Side-chain swaps in an antibody Fv against RsfS

A helical tyrosine, met by both antibody chains, is the landmark of this site on ribosomal silencing factor RsfS from Atribacterota. Around it lie more aromatic side chains, some on helices and some on strands. All structures and effects described here come from computation, and none has been measured.

Target sequence: MYLKSNAKKIAIFFAQALEEKKAKDIVILDIKRISIIADYFIISTAQSTTHLKTLSNTIIKKLKESNINRNLIYEGNANTGWVLLDCGDVVIHLFSEEKRNYYHLEYIWQEAKKITAW

Starting Fv: VH: EVQLLQSGAELVRPGALVKLSCKASGFTITKYIMHWVKQRPEQGLEWFGWIFPFSGNTIYDPKFQGKASITADTSSNTAYLQLSSLTSEDTAVYYCAGRNVYYGGIAYWGQGTSVTVSS VL: DVLMTQTPLSLPVSLGDQASISCRSSQSLMVFYGFIGLEWYLQKPGQSPKLLIYKVSNRASGVPDRFSGSGSGTDFTLKISRVEAEDLGVYYCFQTSEGPETFGGGTKLEIK

Predicted complex (target, then binder):
Amino acid sequence: MYLKSNAKKIAIFFAQALEEKKAKDIVILDIKRISIIADYFIISTAQSTTHLKTLSNTIIKKLKESNINRNLIYEGNANTGWVLLDCGDVVIHLFSEEKRNYYHLEYIWQEAKKITAW
Amino acid sequence: EVQLLQSGAELVRPGALVKLSCKASGFTITKYIMHWVKQRPEQGLEWFGWIFPFSGNTIYDPKFQGKASITADTSSNTAYLQLSSLTSEDTAVYYCAGRNVYYGGIAYWGQGTSVTVSS
Amino acid sequence: DVLMTQTPLSLPVSLGDQASISCRSSQSLMVFYGFIGLEWYLQKPGQSPKLLIYKVSNRASGVPDRFSGSGSGTDFTLKISRVEAEDLGVYYCFQTSEGPETFGGGTKLEIK
């Protein structure tokens, strides 16, 4: 599948991939009007270290399979409970439940429009 | 006029349970991270944990899990620290403190509650 | 857990001196987007702690400009350019980059 679409469609595509792999509490934050960091954040929760690794690998695989013209930067470590997958205008945050509660990113960005259905 | 007013001093026996309160005025605790900090006599500060009353989420230092329970009542704008199975090692001053998520450090501190565990 | 090591444990000074307090973390405090959760607090005798510095170098409201913070990675410094009597007490560094959050052991700033 080729995605030459804007950042919103790419964010939804990744959220669907995370949903297929049973990630919990998936949220897309539209931050383009409140920050220059990215257009969209995706935040989701993994239930284990192994699940977090699976989610990370799923995103990497989906990016490759879809020939999306974006570089991916992998930061963090599944063993620590927070992985960041930076695709430029779309940034994916994968958390353990503990780390998601600790950093509370969606509260920090609560002024962003949330997309929770796709 | 921001204030964190903590409950009064406690003198308790070993094995007892106490519940300390921390009432906020001048701000709404659902917009803050509410921390608890322990300081034994003539010793340093020791972080216990926090609650984010907006979500109800809590984080503890593992050393104090099972010893401490941090809760909040948003309707009364009050955070609580419950300590159980008290020993002499729990004799300390306990501070509550508030961090505004957007504006940096822990700017608001209660006056501290002295807990004395004596046999 | 992130260990925070402060030096010195005691810092005797004369009023008007420059003072420098070091804090070293057992691992980098850098989080994403350049955030470093390193803070400094002053506790005077019989008082609650007071925030001085957050995010390494930002002074809290009402803190005089003679206080400055610096550092990166694992090494952080609080400097007081001209110590005044109101500056005496125990200084703590604190990391909030990762839970459990941790204080340094404290540095007592006192008159020679």

Binder residues carry the prefix H: (heavy chain) or L: (light chain), and target residues have none. Numbering runs sequentially along each chain and follows no antibody scheme. At the start, the landmark Tyr102 meets H:Trp50, H:Ile59, L:Thr96 and L:Glu101. The heavy chain also covers His104, Tyr107 and Ile108, while CDR-L1 lies on the strand residues Glu75, Trp82 and Leu84.

Candidate 1. With isoleucine in place of H:Asn57, threonine in place of H:Tyr102 and glutamate in place of H:Tyr103, the binder is expected to bind more tightly than the starting Fv. In CDR-H2, H:Ile57 still rests against Asn101 but gives up the hydrogen bond. In CDR-H3, the tyrosine's packing on Ile108 and bond to Gln110 give way to a threonine that only grazes Tyr107 and Gln110. Neither residue at H:103 makes lasting contact. These losses do not explain the gain. All three swaps enter the working design.

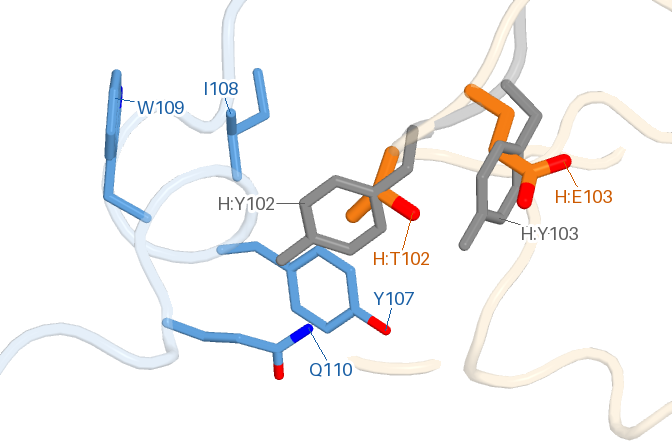
Threonine in place of H:Tyr102 and glutamate in place of H:Tyr103, with old side chains gray, new ones orange, and target Tyr107, Ile108 and Gln110 blue. In every panel, a dashed line is a polar contact in that particular model; a bond that most other predictions lack is treated as absent in the text.

Candidate 2. The variant with aspartate in place of H:Thr30, histidine in place of H:Phe52 and glutamate in place of L:Gly99 is predicted to engage the target far less strongly than the working design. Beforehand, H:Phe52 lies against His104 and Tyr107, while H:Thr30 brushes Tyr107 and L:Gly99 brushes Tyr102. The variant cannot be placed reliably, so there are no new contacts to show which swap is responsible. None is kept.

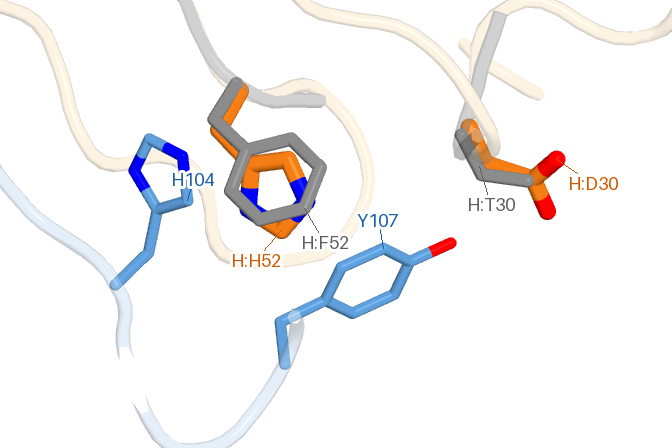
Histidine in place of H:Phe52 and aspartate in place of H:Thr30, overlaid on the earlier pose near His104 and Tyr107.

Candidate 3. Here is what threonine in place of L:Gly99 does: it sharply lowers predicted affinity. This CDR-L3 glycine hardly meets Tyr102, yet replacing it alone leaves no dependable binding arrangement. The loop may need a backbone shape that favors glycine, or may lack room for a side chain. Glycine stays.

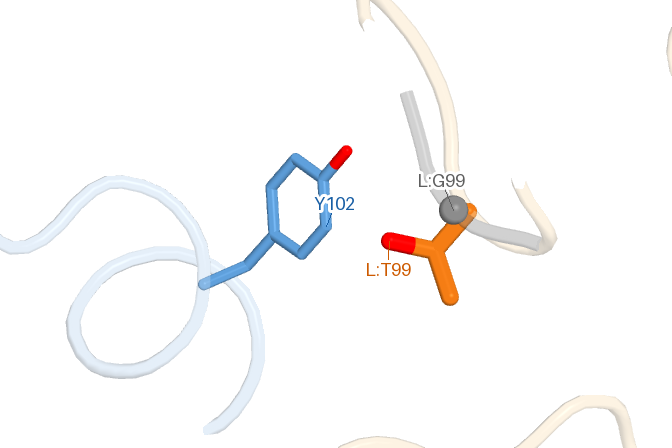
Threonine in place of L:Gly99, overlaid on the earlier pose beside Tyr102.

Candidate 4. If arginine goes in place of H:Val101, phenylalanine in place of L:Tyr33 and isoleucine in place of L:Glu101, the binder is predicted to bind far worse. The valine touches Tyr107, the tyrosine covers Ile37, Leu84 and His93, and the glutamate packs and hydrogen-bonds with Tyr102. No trustworthy complex emerges for the variant. Isoleucine cannot supply that side-chain bond, and arginine may crowd Tyr107, but neither cause is isolated. The set is dropped.

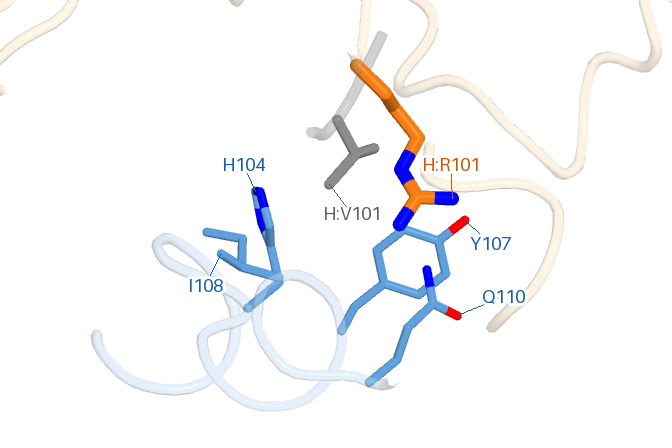
Arginine in place of H:Val101, overlaid on the earlier pose near His104, Tyr107 and Ile108.

Candidate 5. Computed for aspartate in place of H:Ile33, tyrosine in place of H:Phe54 and aspartate in place of L:Glu98: tighter binding to the target. In CDR-H1, H:Asp33 keeps the packing on His104 and adds a hydrogen bond, and H:Val101 now reaches that histidine too. H:Tyr54 sits on Tyr107 as phenylalanine does. L:Asp98 trades glancing contact with Tyr102 and Tyr103 for a salt bridge to Lys99. The new polar pairings may help, though no single swap can take the credit. All three carry forward.

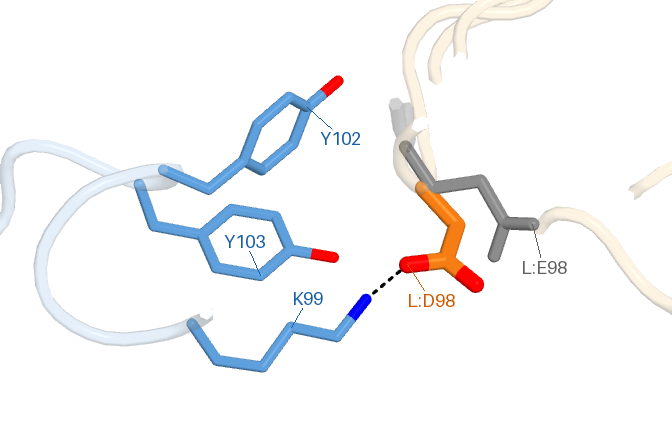
Aspartate in place of L:Glu98, with Lys99, Tyr102 and Tyr103.

Candidate 6. With proline in place of both H:Val101 and L:Tyr33, and glutamate in place of L:Ser97, the binder is expected to bind much less tightly. The valine contacts His104 and Tyr107, the tyrosine contacts Ile37 and Leu84, and the serine makes a backbone hydrogen bond with Tyr103. The variant's position on the target is uncertain. Proline restricts the backbone and could distort either loop, but the glutamate may also contribute. The working design stands.

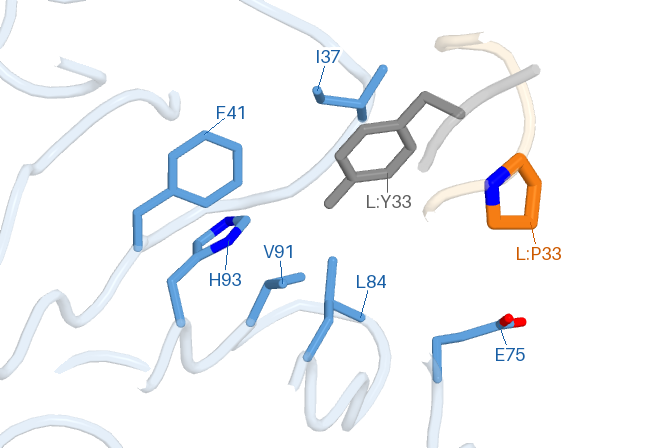
Proline in place of L:Tyr33, with Ile37, Phe41, Leu84 and His93.

Candidate 7. The variant with proline in place of L:Phe32 is modelled as engaging the target more strongly than the working design. The smaller ring reaches the same residues: Glu75, Gly76, Trp82 and Leu84. Next door, L:Tyr33 gains a backbone hydrogen bond with Glu75 and packing against His93, while L:Val31 leaves Trp82. Proline plausibly settles CDR-L1 into a shape that suits the strands, and it is kept.

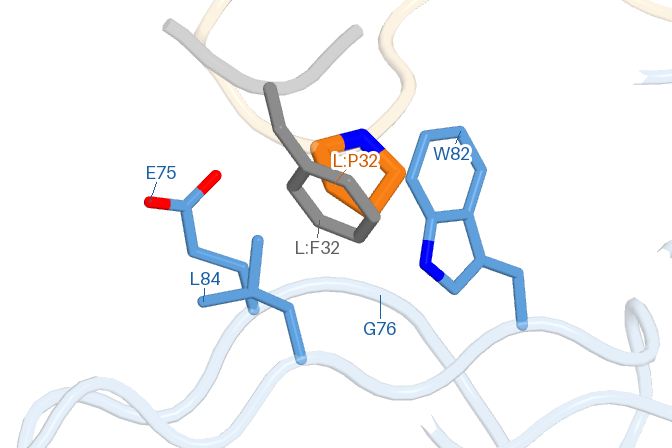
Proline in place of L:Phe32, with Glu75, Gly76, Trp82 and Leu84.

Candidate 8. Here is what arginine in place of H:Ile57 does: it leaves predicted affinity about unchanged. Both side chains lean on Asn101, suggesting that arginine's aliphatic stem can stand in for isoleucine while its charge adds little. The working design retains isoleucine.

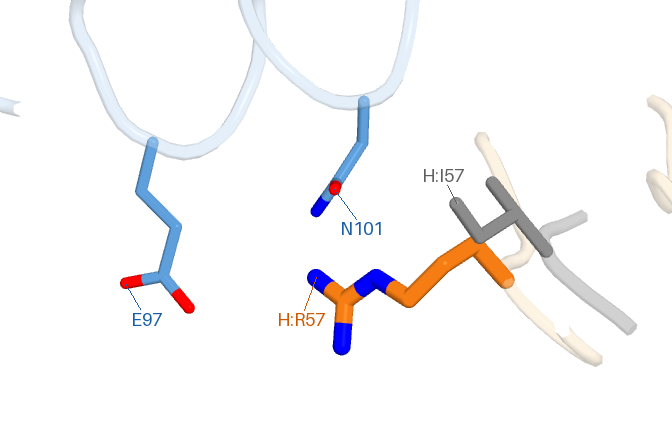
Arginine in place of H:Ile57, with Glu97 and Asn101.

Candidate 9. If leucine goes in place of H:Phe52, tyrosine in place of L:Ser97 and arginine in place of L:Gly99, the binder is expected to bind far worse. The swaps alter the ring against His104 and Tyr107, the residue bonded to Tyr103, and the glycine skimming Lys99 and Tyr102. No credible placement results. Given candidate 3, losing the glycine could be enough to explain this. All three are discarded.

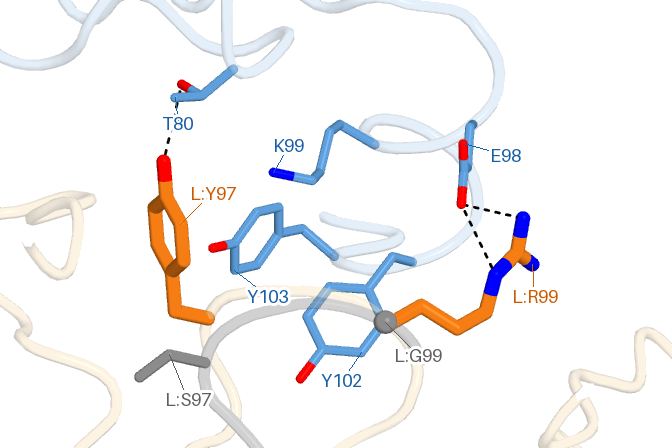
Tyrosine in place of L:Ser97 and arginine in place of L:Gly99, with Lys99, Tyr102 and Tyr103.

Candidate 10. Computed for leucine in place of H:Phe52 alone: much weaker binding. Leucine still touches His104 and Tyr107, H:Thr30 gains a backbone hydrogen bond with Tyr107, and H:Ile59 picks up Asn101. Contacts alone therefore miss the loss. A flat aromatic face probably fits the two target rings better than a branched aliphatic group does. Phenylalanine stays.

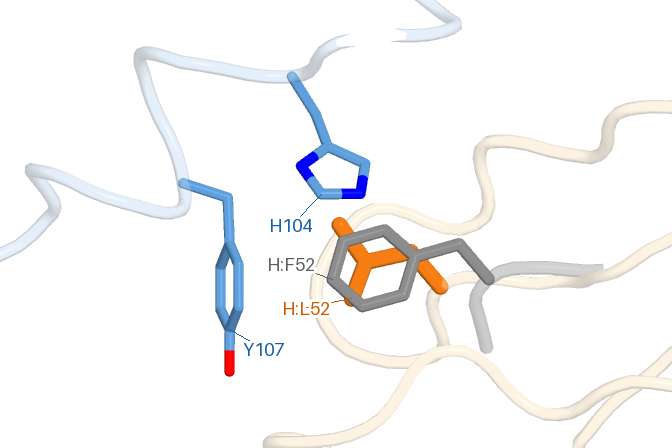
Leucine in place of H:Phe52, with His104 and Tyr107.

Candidate 11. With alanine in place of H:Asp33, the binder is expected to bind about as tightly. The hydrogen bond and packing with His104 disappear, while H:Thr102 settles onto Tyr107. The bond may barely repay the cost of taking aspartate out of water, or the new packing may compensate. This cautions against crediting that bond for candidate 5. Aspartate remains in the working design.

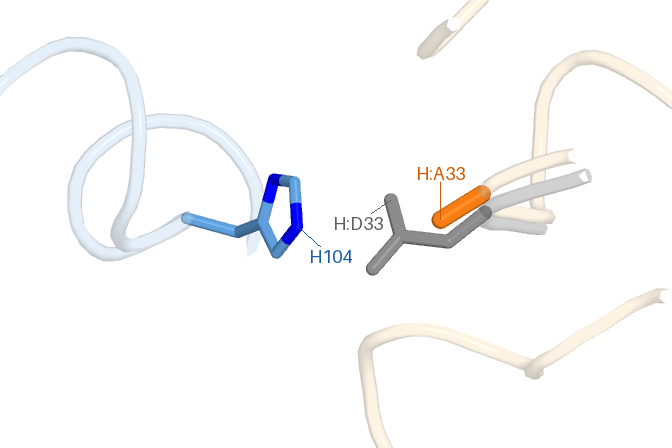
Alanine in place of H:Asp33, beside His104.

Candidate 12. The variant with asparagine in place of L:Tyr33 is predicted to engage the target more strongly than the working design. Tyrosine's hydrogen bonds with Glu75 and His93 go, as does its packing on Leu84 and His93. Asparagine lies against Trp82 instead, L:Val31 gains Trp82 and Tyr103, and H:Thr102 gains Tyr107. The smaller residue may let both chains seat more closely on the target's aromatic side chains. The swap is adopted.

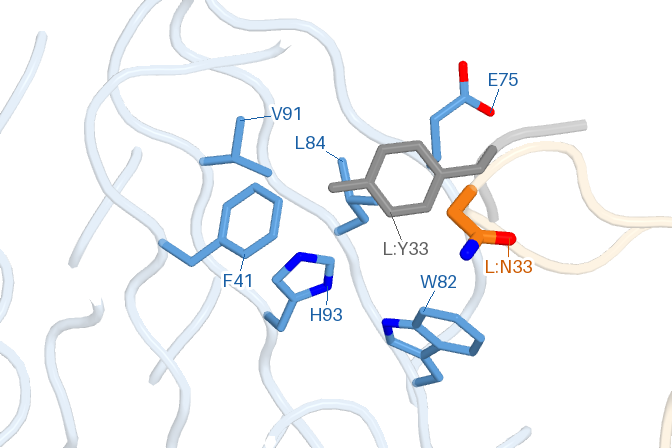
Asparagine in place of L:Tyr33, with Glu75, Trp82, Leu84 and His93.

Candidate 13. Here is what aspartate in place of L:Glu101 does: it keeps computed affinity roughly level. The shorter acid loses its packing against Tyr102 but preserves the hydrogen bond, which suggests the bond is the more useful contact. Glutamate is retained.

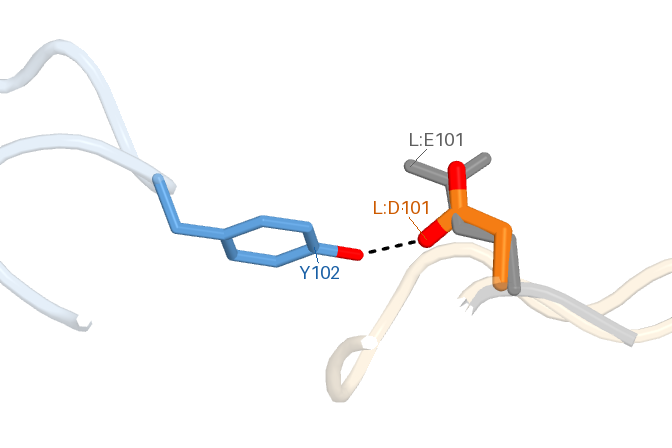
Aspartate in place of L:Glu101, beside Tyr102.

Candidate 14. If tryptophan goes in place of H:Thr102, the binder is predicted to bind worse. Threonine fits against Tyr107 and Ile108, whereas tryptophan meets Ile108 and Gln110, and H:Asp33 stops packing on His104. A bulky ring may hold the heavy chain off this helical patch, a reading consistent with the removal of tyrosine here in candidate 1. Threonine stays.

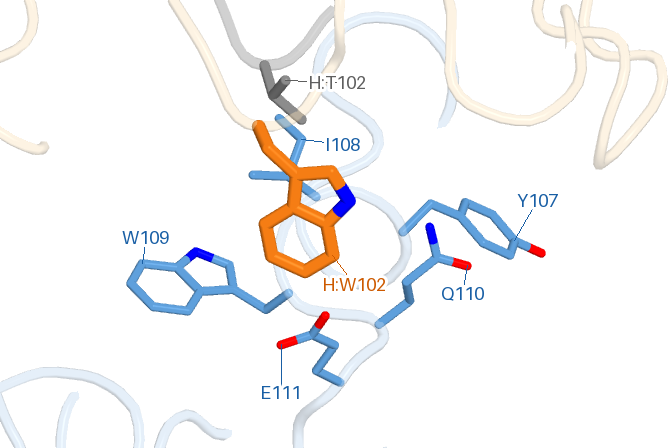
Tryptophan in place of H:Thr102, with Tyr107, Ile108 and Gln110.

Candidate 15. Computed for asparagine in place of H:Ile57, glutamate in place of L:Asp98 and glutamine in place of L:Glu101: weaker binding. H:Asn57 regains its hydrogen bond to Asn101, L:Glu98 maintains the Lys99 salt bridge, and L:Gln101 bonds to Tyr102 without packing on it. Similar lost packing is tolerated in candidate 13, so the contacts offer no clear explanation, and the three effects cannot be separated. None is adopted.

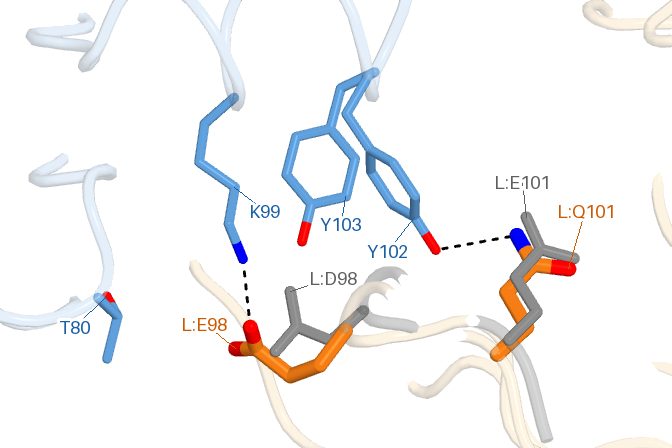
Glutamate in place of L:Asp98 and glutamine in place of L:Glu101, with Lys99, Tyr102 and Tyr103.

The best design is candidate 12, which also carries the swaps from candidates 1, 5 and 7. It is predicted to bind far better than the starting Fv, and its interface is modelled with confidence.

Final Fv: VH: EVQLLQSGAELVRPGALVKLSCKASGFTITKYDMHWVKQRPEQGLEWFGWIFPYSGITIYDPKFQGKASITADTSSNTAYLQLSSLTSEDTAVYYCAGRNVTEGGIAYWGQGTSVTVSS VL: DVLMTQTPLSLPVSLGDQASISCRSSQSLMVPNGFIGLEWYLQKPGQSPKLLIYKVSNRASGVPDRFSGSGSGTDFTLKISRVEAEDLGVYYCFQTSDGPETFGGGTKLEIK

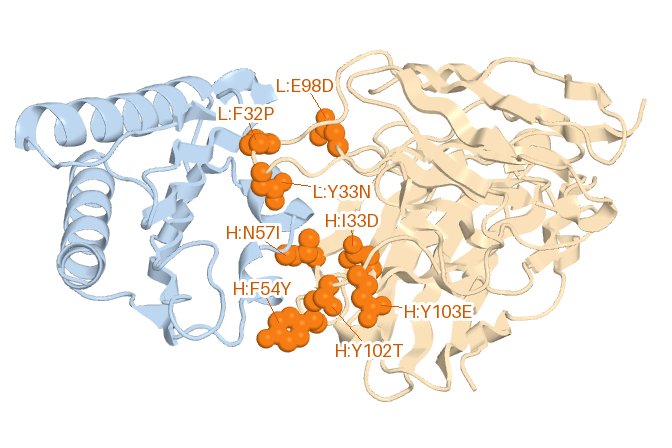
The whole final complex, with the target pale blue, the binder pale orange, and side chains that differ from the start as orange spheres.

On the helical part of the site, the predictions favor phenylalanine at H:52 against His104 and Tyr107, accompanied by an aromatic ring at H:54 and compact residues at H:101 and H:102. Tyr102 is held by H:Trp50, H:Ile59 and a backbone bond with L:Thr96, none of them varied, and by either acid at L:101. L:Ser97 makes a backbone bond with Tyr103, and L:Asp98 pairs with Lys99. On the strands around Trp82, proline at L:32 and asparagine at L:33 are preferred to the original aromatics. There is some freedom at H:33, which accepts alanine, and at H:57, which accepts arginine.

The predictions argue most clearly against replacing L:Gly99, putting leucine at H:52, or putting tryptophan at H:102. Swaps at H:Val101 and L:Ser97 also deserve caution, although they appear only in combinations and their individual costs are unknown.